# Shaping a minibinder for the RGS domain of Axin-like protein 1

How does a binder cover exposed leucines while accommodating the charged side chains and loop backbone around them? Nonpolar surface benefits from leaving water, whereas polar groups need new partners when they do. This site on the RGS domain of Caenorhabditis briggsae Axin-like protein 1 poses both demands.

Target sequence: RSKTFSDRILNDSEFFKWCQKEESRNADSITLYKSILEFESKFKSGSPSLSLLKLARHIHRKYVSLNTGTCNVIEDSTRTEMSKRVHEVLDGKSPYIELFDPLKQPLFQHLRSMHTEYSTTTADVSNTW

Starting binder, 85 residues: MLERLKKVVAKELARLVAEQMRKHGIKSLSGAAKQTLQEIYDYVVAFMKDLIDENPGISEAELKRKALTLLRKLVVDHIRRVAAQ

Modelled complex:
Amino acid sequence: RSKTFSDRILNDSEFFKWCQKEESRNADSITLYKSILEFESKFKSGSPSLSLLKLARHIHRKYVSLNTGTCNVIEDSTRTEMSKRVHEVLDGKSPYIELFDPLKQPLFQHLRSMHTEYSTTTADVSNTW
Amino acid sequence: MLERLKKVVAKELARLVAEQMRKHGIKSLSGAAKQTLQEIYDYVVAFMKDLIDENPGISEAELKRKALTLLRKLVVDHIRRVAAQ
């Protein structure tokens, strides 16, 4: 389960601020991953189709699209696959909970790597005091 | 072509709502339910703009077909949920 990941990394406000200072696109990785989890939560709760499609379009246009996406850790081949998946859903295919799964592992690994760096940096300061 | 399709979408929205309300025995919609219909219309318009931006050569017929397919899905889902309340 990802509760430890959520509690330790995704919801750590000091880590988020640190990411913004290092490179603003690293903070986008956090918000992107949270948005994917929100999509899954809305899907599980039976949210209206409009709500699911609005969130899917937002995720794609803000982070993933080759034209407009800002998340720099996602390979172009993955962006292309995601654009295909999202366009199929917007074009009539029913949304499905796995829609954004190709993004999750790359983001997870990137976020864990960044959090390790963050913890090392902040642990040096905090542990000395 | 976008302005013509906006009018087509608005007309089809009204037709679909009337059809679905009749099917479910709904006589009137709350203000919130009406606001959601406006949001559906706005979303379909944004969808059409996105398609044009991403596919500049898209035909009007293809754009219309895609827009009306999405519109029907959203209206049917919405009225079904209103009926279930």
């Amino acid at each position: 389960r990802s509760k430890t990941f959520s509690d330790r990394i995704l919801n750590d406000s000091e880590f988020f601020k640190w990411c913004q200072k290092e490179e603003s696109r690293n903070a986008d990785s956090i918000t992107l991953y949270k948005s994917i989890l929100e999509f899954e939560s809305k899907f599980k709760s039976g949210s209206p189709s409009l709500s699911l499609l609005k969130l899917a379009r937002h995720i794609h246009r803000k982070y993933v699209s080759l034209n407009t996406g800002t998340c720099n850790v996602i390979e172009d081949s993955t962006r292309t696959e995601m654009s295909k998946r999202v366009h199929e859903v917007l074009d009539g295919k029913s949304p499905y909970i796995e829609l954004f799964d190709p993004l999750k592992q790359p983001l997870f690994q990137h976020l864990r790597s960044m959090h390790t760096e963050y913890s090392t940096t902040t642990a040096d300061v905090s542990n000395t005091w | 072509m976008l302005e013509r399709l906006k009018k087509v979408v608005a007309k089809e929205l009204a037709r679909l709502v009337a059809e679905q309300m009749r099917k479910h025995g709904i006589k009137s919609l709350s203000g919130a339910a009406k606001q959601t219909l406006q949001e559906i219309y706005d979303y379909v318009v944004a969808f059409m703009k996105d398609l044009i931006d991403e596919n500049p050569g898209i035909s009007e017929a293809e754009l219309k077909r895609k827009a009306l397919t999405l519109l029907r899905k959203l209206v049917v889902d919405h009225i079904r949920r209103v009926a279930a309340q």

All structures and effects on binding described here are computed, not measured. Each step makes a mutation in the best design so far, beginning with the starting binder, which meets the target through helices 2 and 3.

## Step 1: D77H

Problem: Is the D77H variant predicted to bind more strongly?

Solution: No, it appears to bind far more weakly. On binder helix 3, D77 rests against target S49 and hydrogen-bonds to its backbone. Histidine leaves no reliable bound arrangement, suggesting that its ring substitutes poorly for the compact carboxylate.

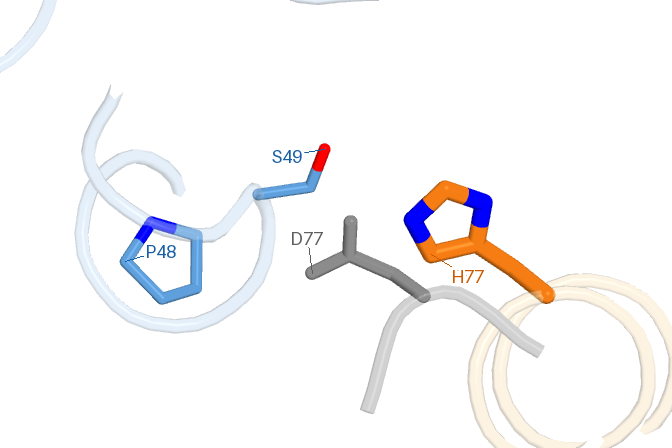
D77H beside target P48 and S49, with the old side chain gray, the new one orange and target residues blue. Here and below, any dashes link polar atoms that lie close in one sampled model; the description keeps to bonds found in a majority of the models.

## Step 2: D77T

Problem: Does D77T reduce predicted binding?

Solution: Yes, sharply. Again the binder cannot be placed with confidence. Threonine is small and polar, but lacks aspartate's charge and reach, so polarity alone seems insufficient beside target S49. The binder keeps D77.

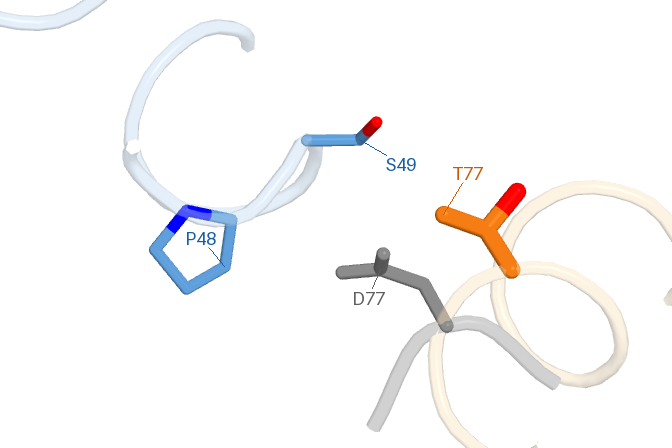
D77T beside target P48 and S49.

## Step 3: A46E

Problem: Say whether A46E is expected to hurt or help binding.

Solution: Neither. On binder helix 2, A46 only grazes target R57, while glutamate forms a salt bridge with it. The attraction may merely repay the cost of drawing both charges away from water. Alanine stays.

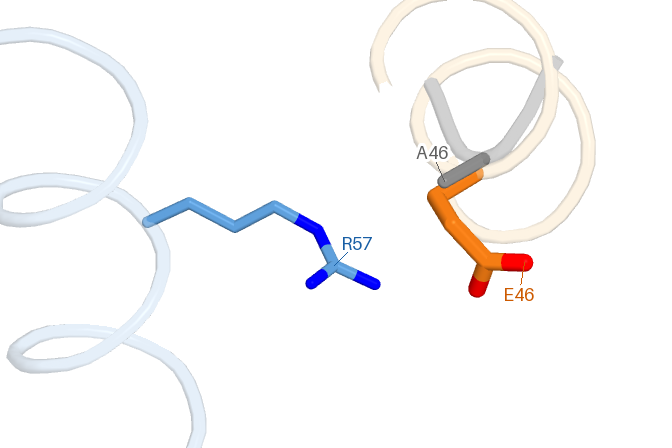
A46E with target R57.

## Step 4: Y43F

Problem: Say we engineer Y43F into the binder. Gain, loss, or no real change?

Solution: A large predicted gain, and F43 is carried forward. On binder helix 2, Y43 lies against target L50, L53, K54, R57 and L90, and hydrogen-bonds to the L53 backbone. Phenylalanine gives up that bond but keeps the packing. The hydroxyl, projecting from a rigid ring, may fit too awkwardly for its bond to compensate.

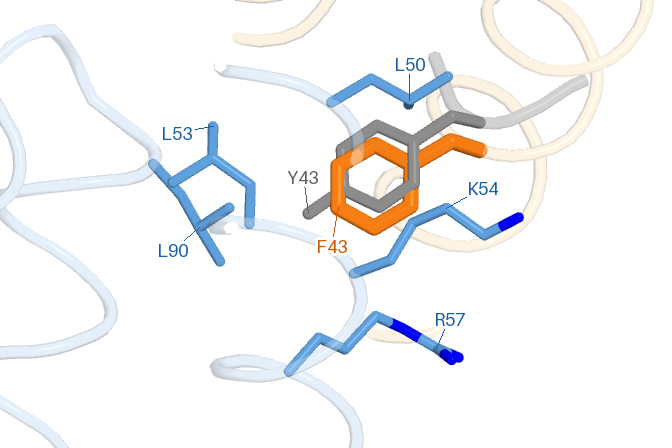
Y43F among target L50, L53, K54, R57 and L90.

## Step 5: L74K

Problem: How would you characterise the impact of L74K on the bound state?

Solution: The modelled complex is greatly destabilised. L74, on binder helix 3, nestles against target S49 and L50; with lysine, no dependable pose emerges. Burying a charge against the target leucine is a plausible cause.

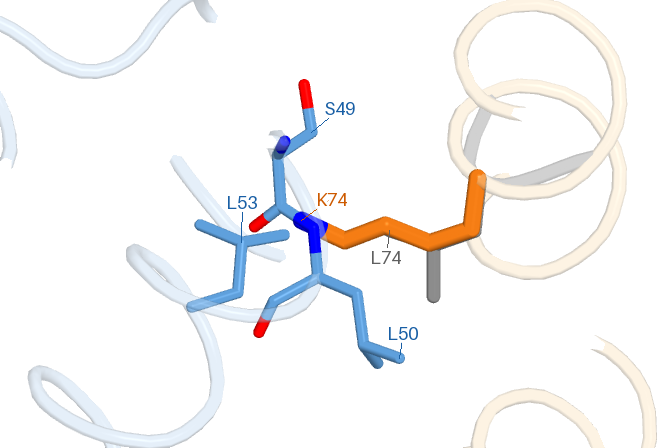
The L74K variant laid onto the earlier design's pose, with target S49, L50 and L53.

## Step 6: D77Y

Problem: Is the D77Y variant predicted to bind more tightly?

Solution: No, it appears weaker. Tyrosine lies against target P48 and S49 but loses aspartate's backbone hydrogen bond. Binder R81 also loses its bonds to the backbone of target G46 and S47, although binder D53 gains a salt bridge with target R61. The bulky ring may disturb the fit along the loop.

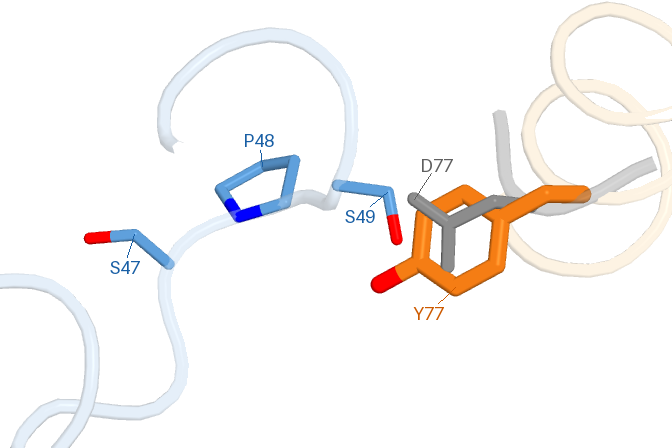
D77Y beside target S47, P48 and S49.

## Step 7: D53W

Problem: Does D53W reduce binding to the target?

Solution: No, predicted binding holds. Neither side chain makes a lasting target contact from this helix 2 position, so tryptophan's broad surface seems to go unused. Binder K73 gains a hydrogen bond to the backbone of target V89, without evident benefit. D53 stays in the binder.

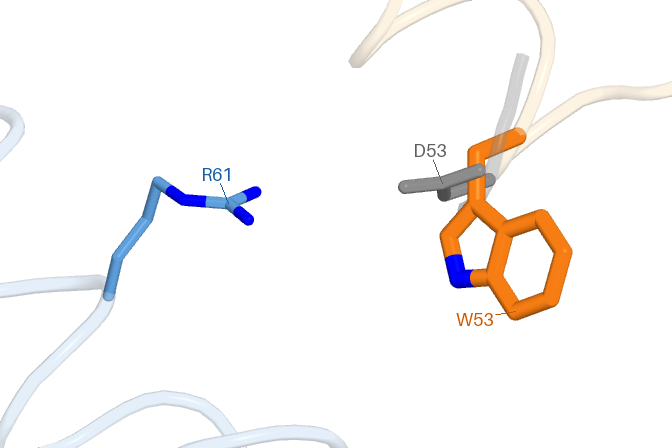
D53W with target R61.

## Step 8: L70Y

Problem: Say whether L70Y hurts or helps binding.

Solution: It hurts predicted binding badly. On binder helix 3, L70 only brushes target L53 and L90, whereas tyrosine presses against both. The added contact does not explain the loss, though crowding or a buried hydroxyl might.

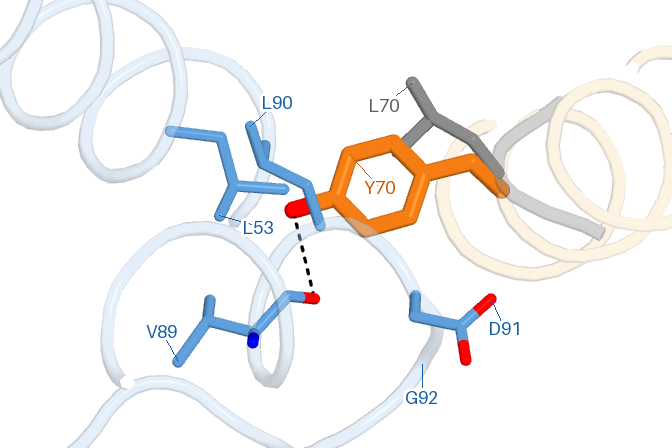
L70Y with target L53, V89, L90, D91 and G92.

## Step 9: E54R

Problem: Suppose the binder carries E54R. Gain, loss, or no real change?

Solution: No real change is predicted. On binder helix 2, E54 hydrogen-bonds to target H87. Arginine instead leans on that histidine and forms a salt bridge with target D91, apparently an even trade. Glutamate stays.

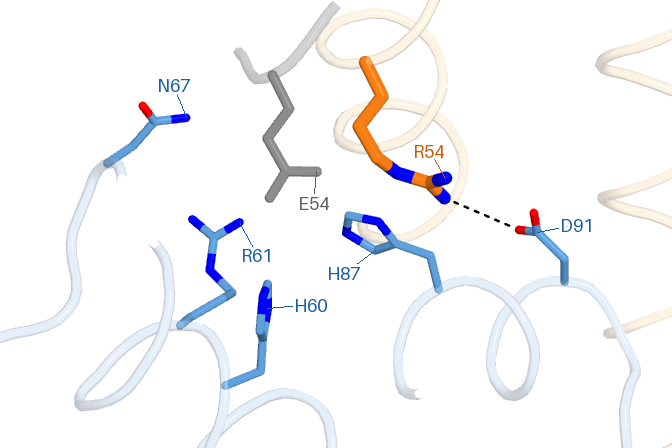
E54R with target H60, R61, N67, H87 and D91.

## Step 10: R81D

Problem: How does R81D affect the bound state?

Solution: Its computed stability is essentially unaltered. On binder helix 3, R81 touches target P48 and hydrogen-bonds to the backbone of G46 and S47; aspartate only skims the proline. Binder D77 also loses its bond to target S49, while binder D53 gains a salt bridge with target R61. Either that bridge compensates or these loop bonds matter little by themselves. Arginine stays.

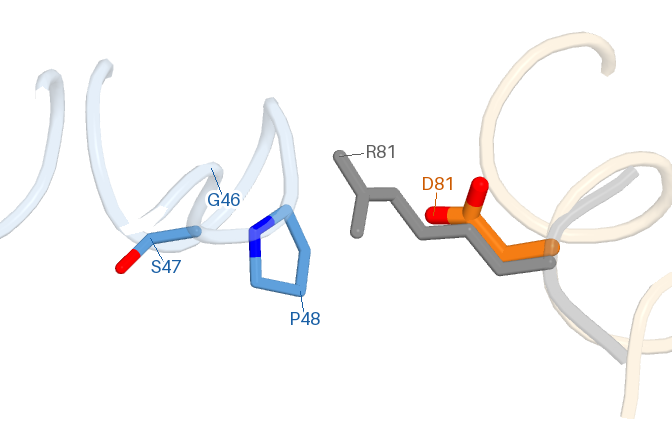
R81D beside target G46, S47 and P48.

## Step 11: L51R

Problem: Is the L51R variant predicted to bind more strongly?

Solution: Yes, it appears stronger, and R51 joins F43 in the best design so far. On binder helix 2, L51 has no consistent target contact. Arginine lies against target H87, hydrogen-bonds to its side chain and backbone, and forms a salt bridge with target D91. Its long, positively charged side chain probably helps by reaching these partners without sacrificing an existing contact, unlike E54R.

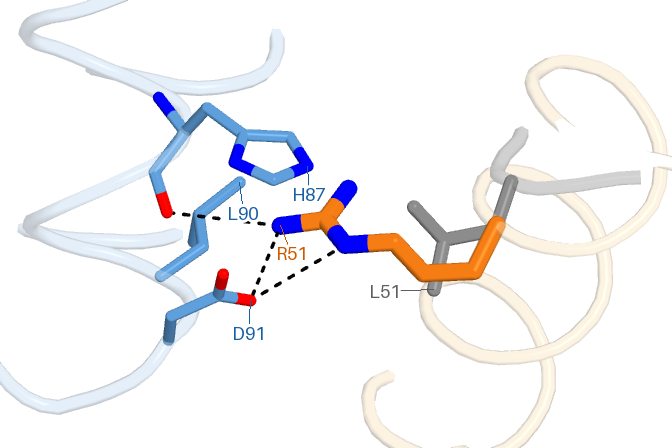
L51R with target H87, L90 and D91.

## Step 12: E39W

Problem: Does E39W reduce predicted binding?

Solution: No, it holds. In the best design so far, E39 on helix 2 only grazes target L50 and K54, and tryptophan merely brushes that leucine. The position seems too peripheral to reward bulk, and glutamate stays. Binder R51 loses its bond to the target H87 backbone at no apparent cost.

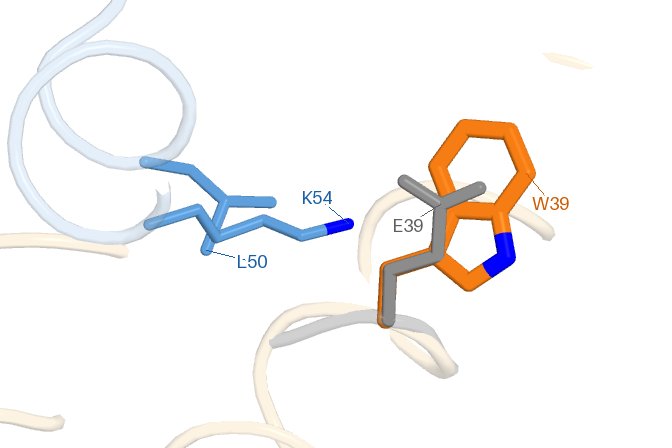
E39W with target L50 and K54.

## Step 13: K73D

Problem: Say whether K73D is expected to hurt or help binding.

Solution: Neither. On binder helix 3, K73 hydrogen-bonds to the backbone of target G92. Aspartate cannot donate that bond and scarcely reaches the glycine, suggesting that the bond contributes little. Lysine stays.

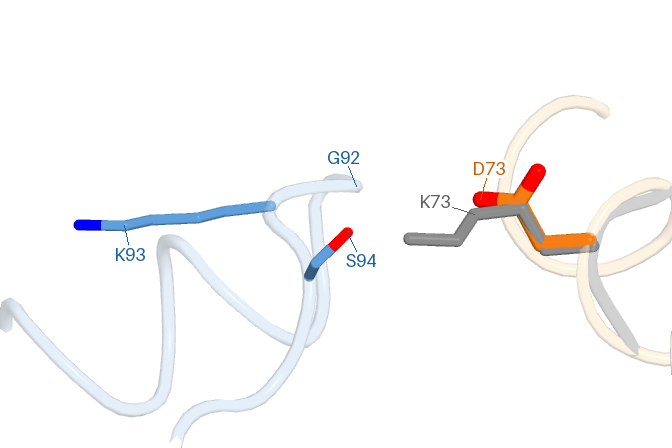
K73D beside target G92, K93 and S94.

## Step 14: F43E

Problem: Say we put F43E into the binder. Gain, loss, or no real change?

Solution: No real change is predicted. Glutamate keeps the packing against target L50 and K54, loses L53 and L90, and now meets R57 through a salt bridge. Target R61 also gains packing from binder D50 and a salt bridge from binder D53. Charge pairing may offset the lost nonpolar contact. Phenylalanine stays.

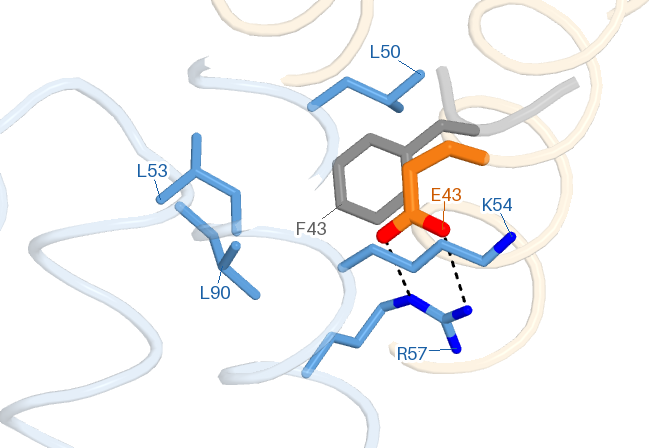
F43E among target L50, L53, K54, R57 and L90.

## Step 15: V17T

Problem: How would you characterise the impact of V17T on the bound state?

Solution: Its predicted stability is about the same. On binder helix 1, neither valine nor the similarly shaped threonine keeps contact with the target, which probably explains the indifference. Valine stays.

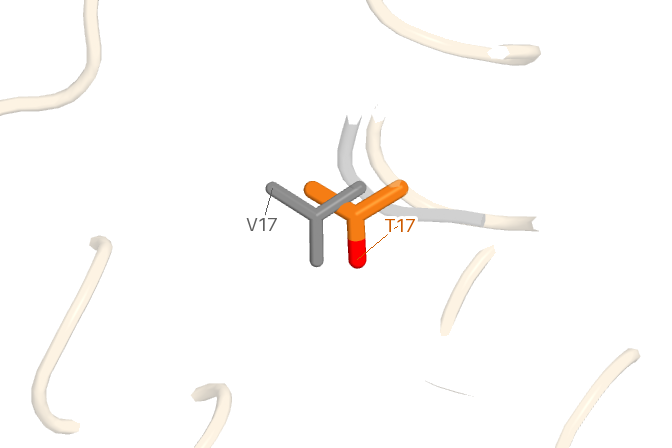
V17T, with no target residue close enough to be drawn.

## Step 16: F43M

Problem: Is the F43M variant predicted to bind more strongly?

Solution: No, it appears comparable, and phenylalanine stays. Methionine retains contact with target L50, L53, K54 and R57 but loses L90. Target R61 gains packing from binder D50 and salt bridges from binder D53 and E54. A ring seems optional here; flexible methionine and glutamate may both avoid tyrosine's awkward fit.

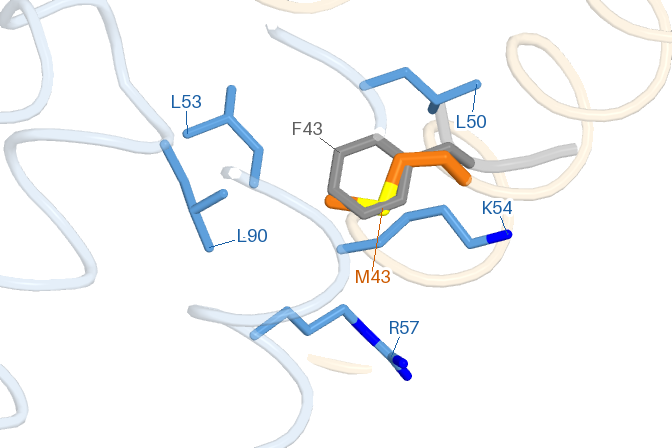
F43M among target L50, L53, K54, R57 and L90.

## Step 17: K73T

Problem: Does K73T reduce binding to the target?

Solution: No, computed binding holds. Threonine loses lysine's bond to the backbone of target G92 and finds no lasting replacement. As with K73D, the bond looks dispensable, and the mutation is not carried forward.

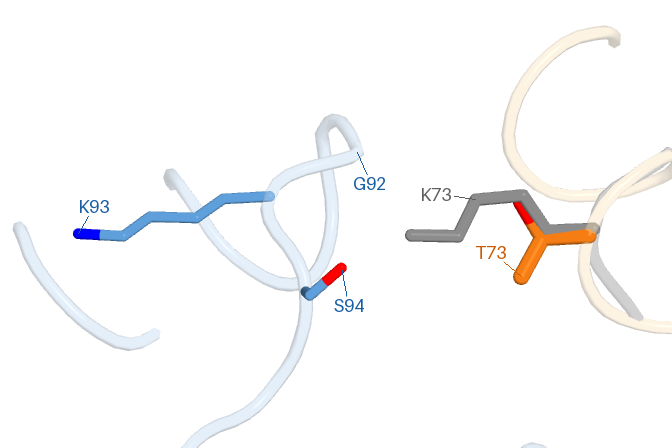
K73T beside target G92, K93 and S94.

## Step 18: L74H

Problem: Say whether L74H hurts or helps binding.

Solution: It hurts predicted binding severely. Histidine still touches target S49 and L50, but binder I40 loses target L50, and binder D77 loses both its packing and its hydrogen bond with target S49. New contact between binder D50 and target R61 does not make up for this. The polar ring seems to unsettle its neighbours.

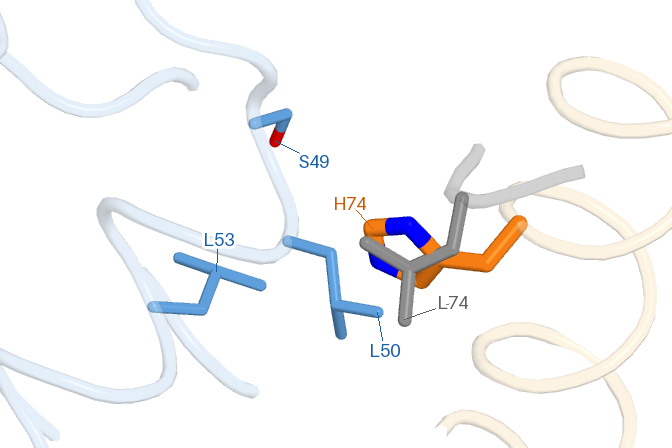
L74H with target S49, L50 and L53.

## Step 19: L74V

Problem: Suppose the binder carries L74V. Gain, loss, or no real change?

Solution: No real change is predicted, so leucine stays. Valine keeps contact with target S49 but not L50. Binder R51 loses its bond to the target H87 backbone, while binder D50 gains packing against target R61. Set beside lysine and histidine, this suggests that a compact, nonpolar side chain matters more than leucine's full reach.

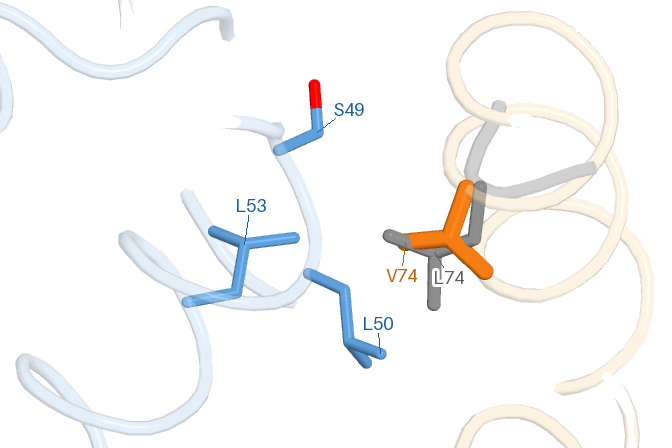
L74V with target S49, L50 and L53.

## What this target wants from a binder

The best design overall carries Y43F and L51R. It has a confidently modelled interface and is predicted to bind far better than the starting binder.

Final sequence: MLERLKKVVAKELARLVAEQMRKHGIKSLSGAAKQTLQEIYDFVVAFMKDRIDENPGISEAELKRKALTLLRKLVVDHIRRVAAQ

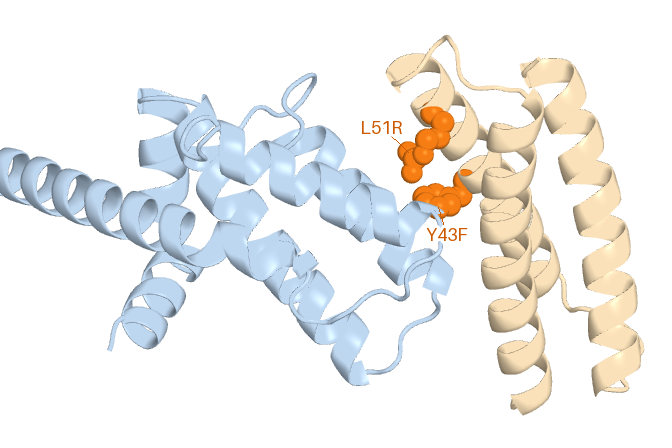
The whole final complex, with the target pale blue, the binder pale orange and side chains that differ from the start as orange spheres.

On binder helix 2, the predictions favor phenylalanine at 43 against the target's leucine patch, with methionine or glutamate comparable, and arginine at 51 reaching target H87 and D91. Binder I40 and F47 add nonpolar packing, and binder D50 and K66 add salt bridges, though no step tests them.

On helix 3, the predictions favor leucine or valine at 74 and aspartate at 77, both beside target S49. Binder positions 17, 39, 46, 53, 54, 73 and 81 tolerate the mutations tried without benefiting, even when a new salt bridge appears. The choices predicted to be worth avoiding are tyrosine at 43 or 70, lysine or histidine at 74, and histidine, threonine or tyrosine at 77.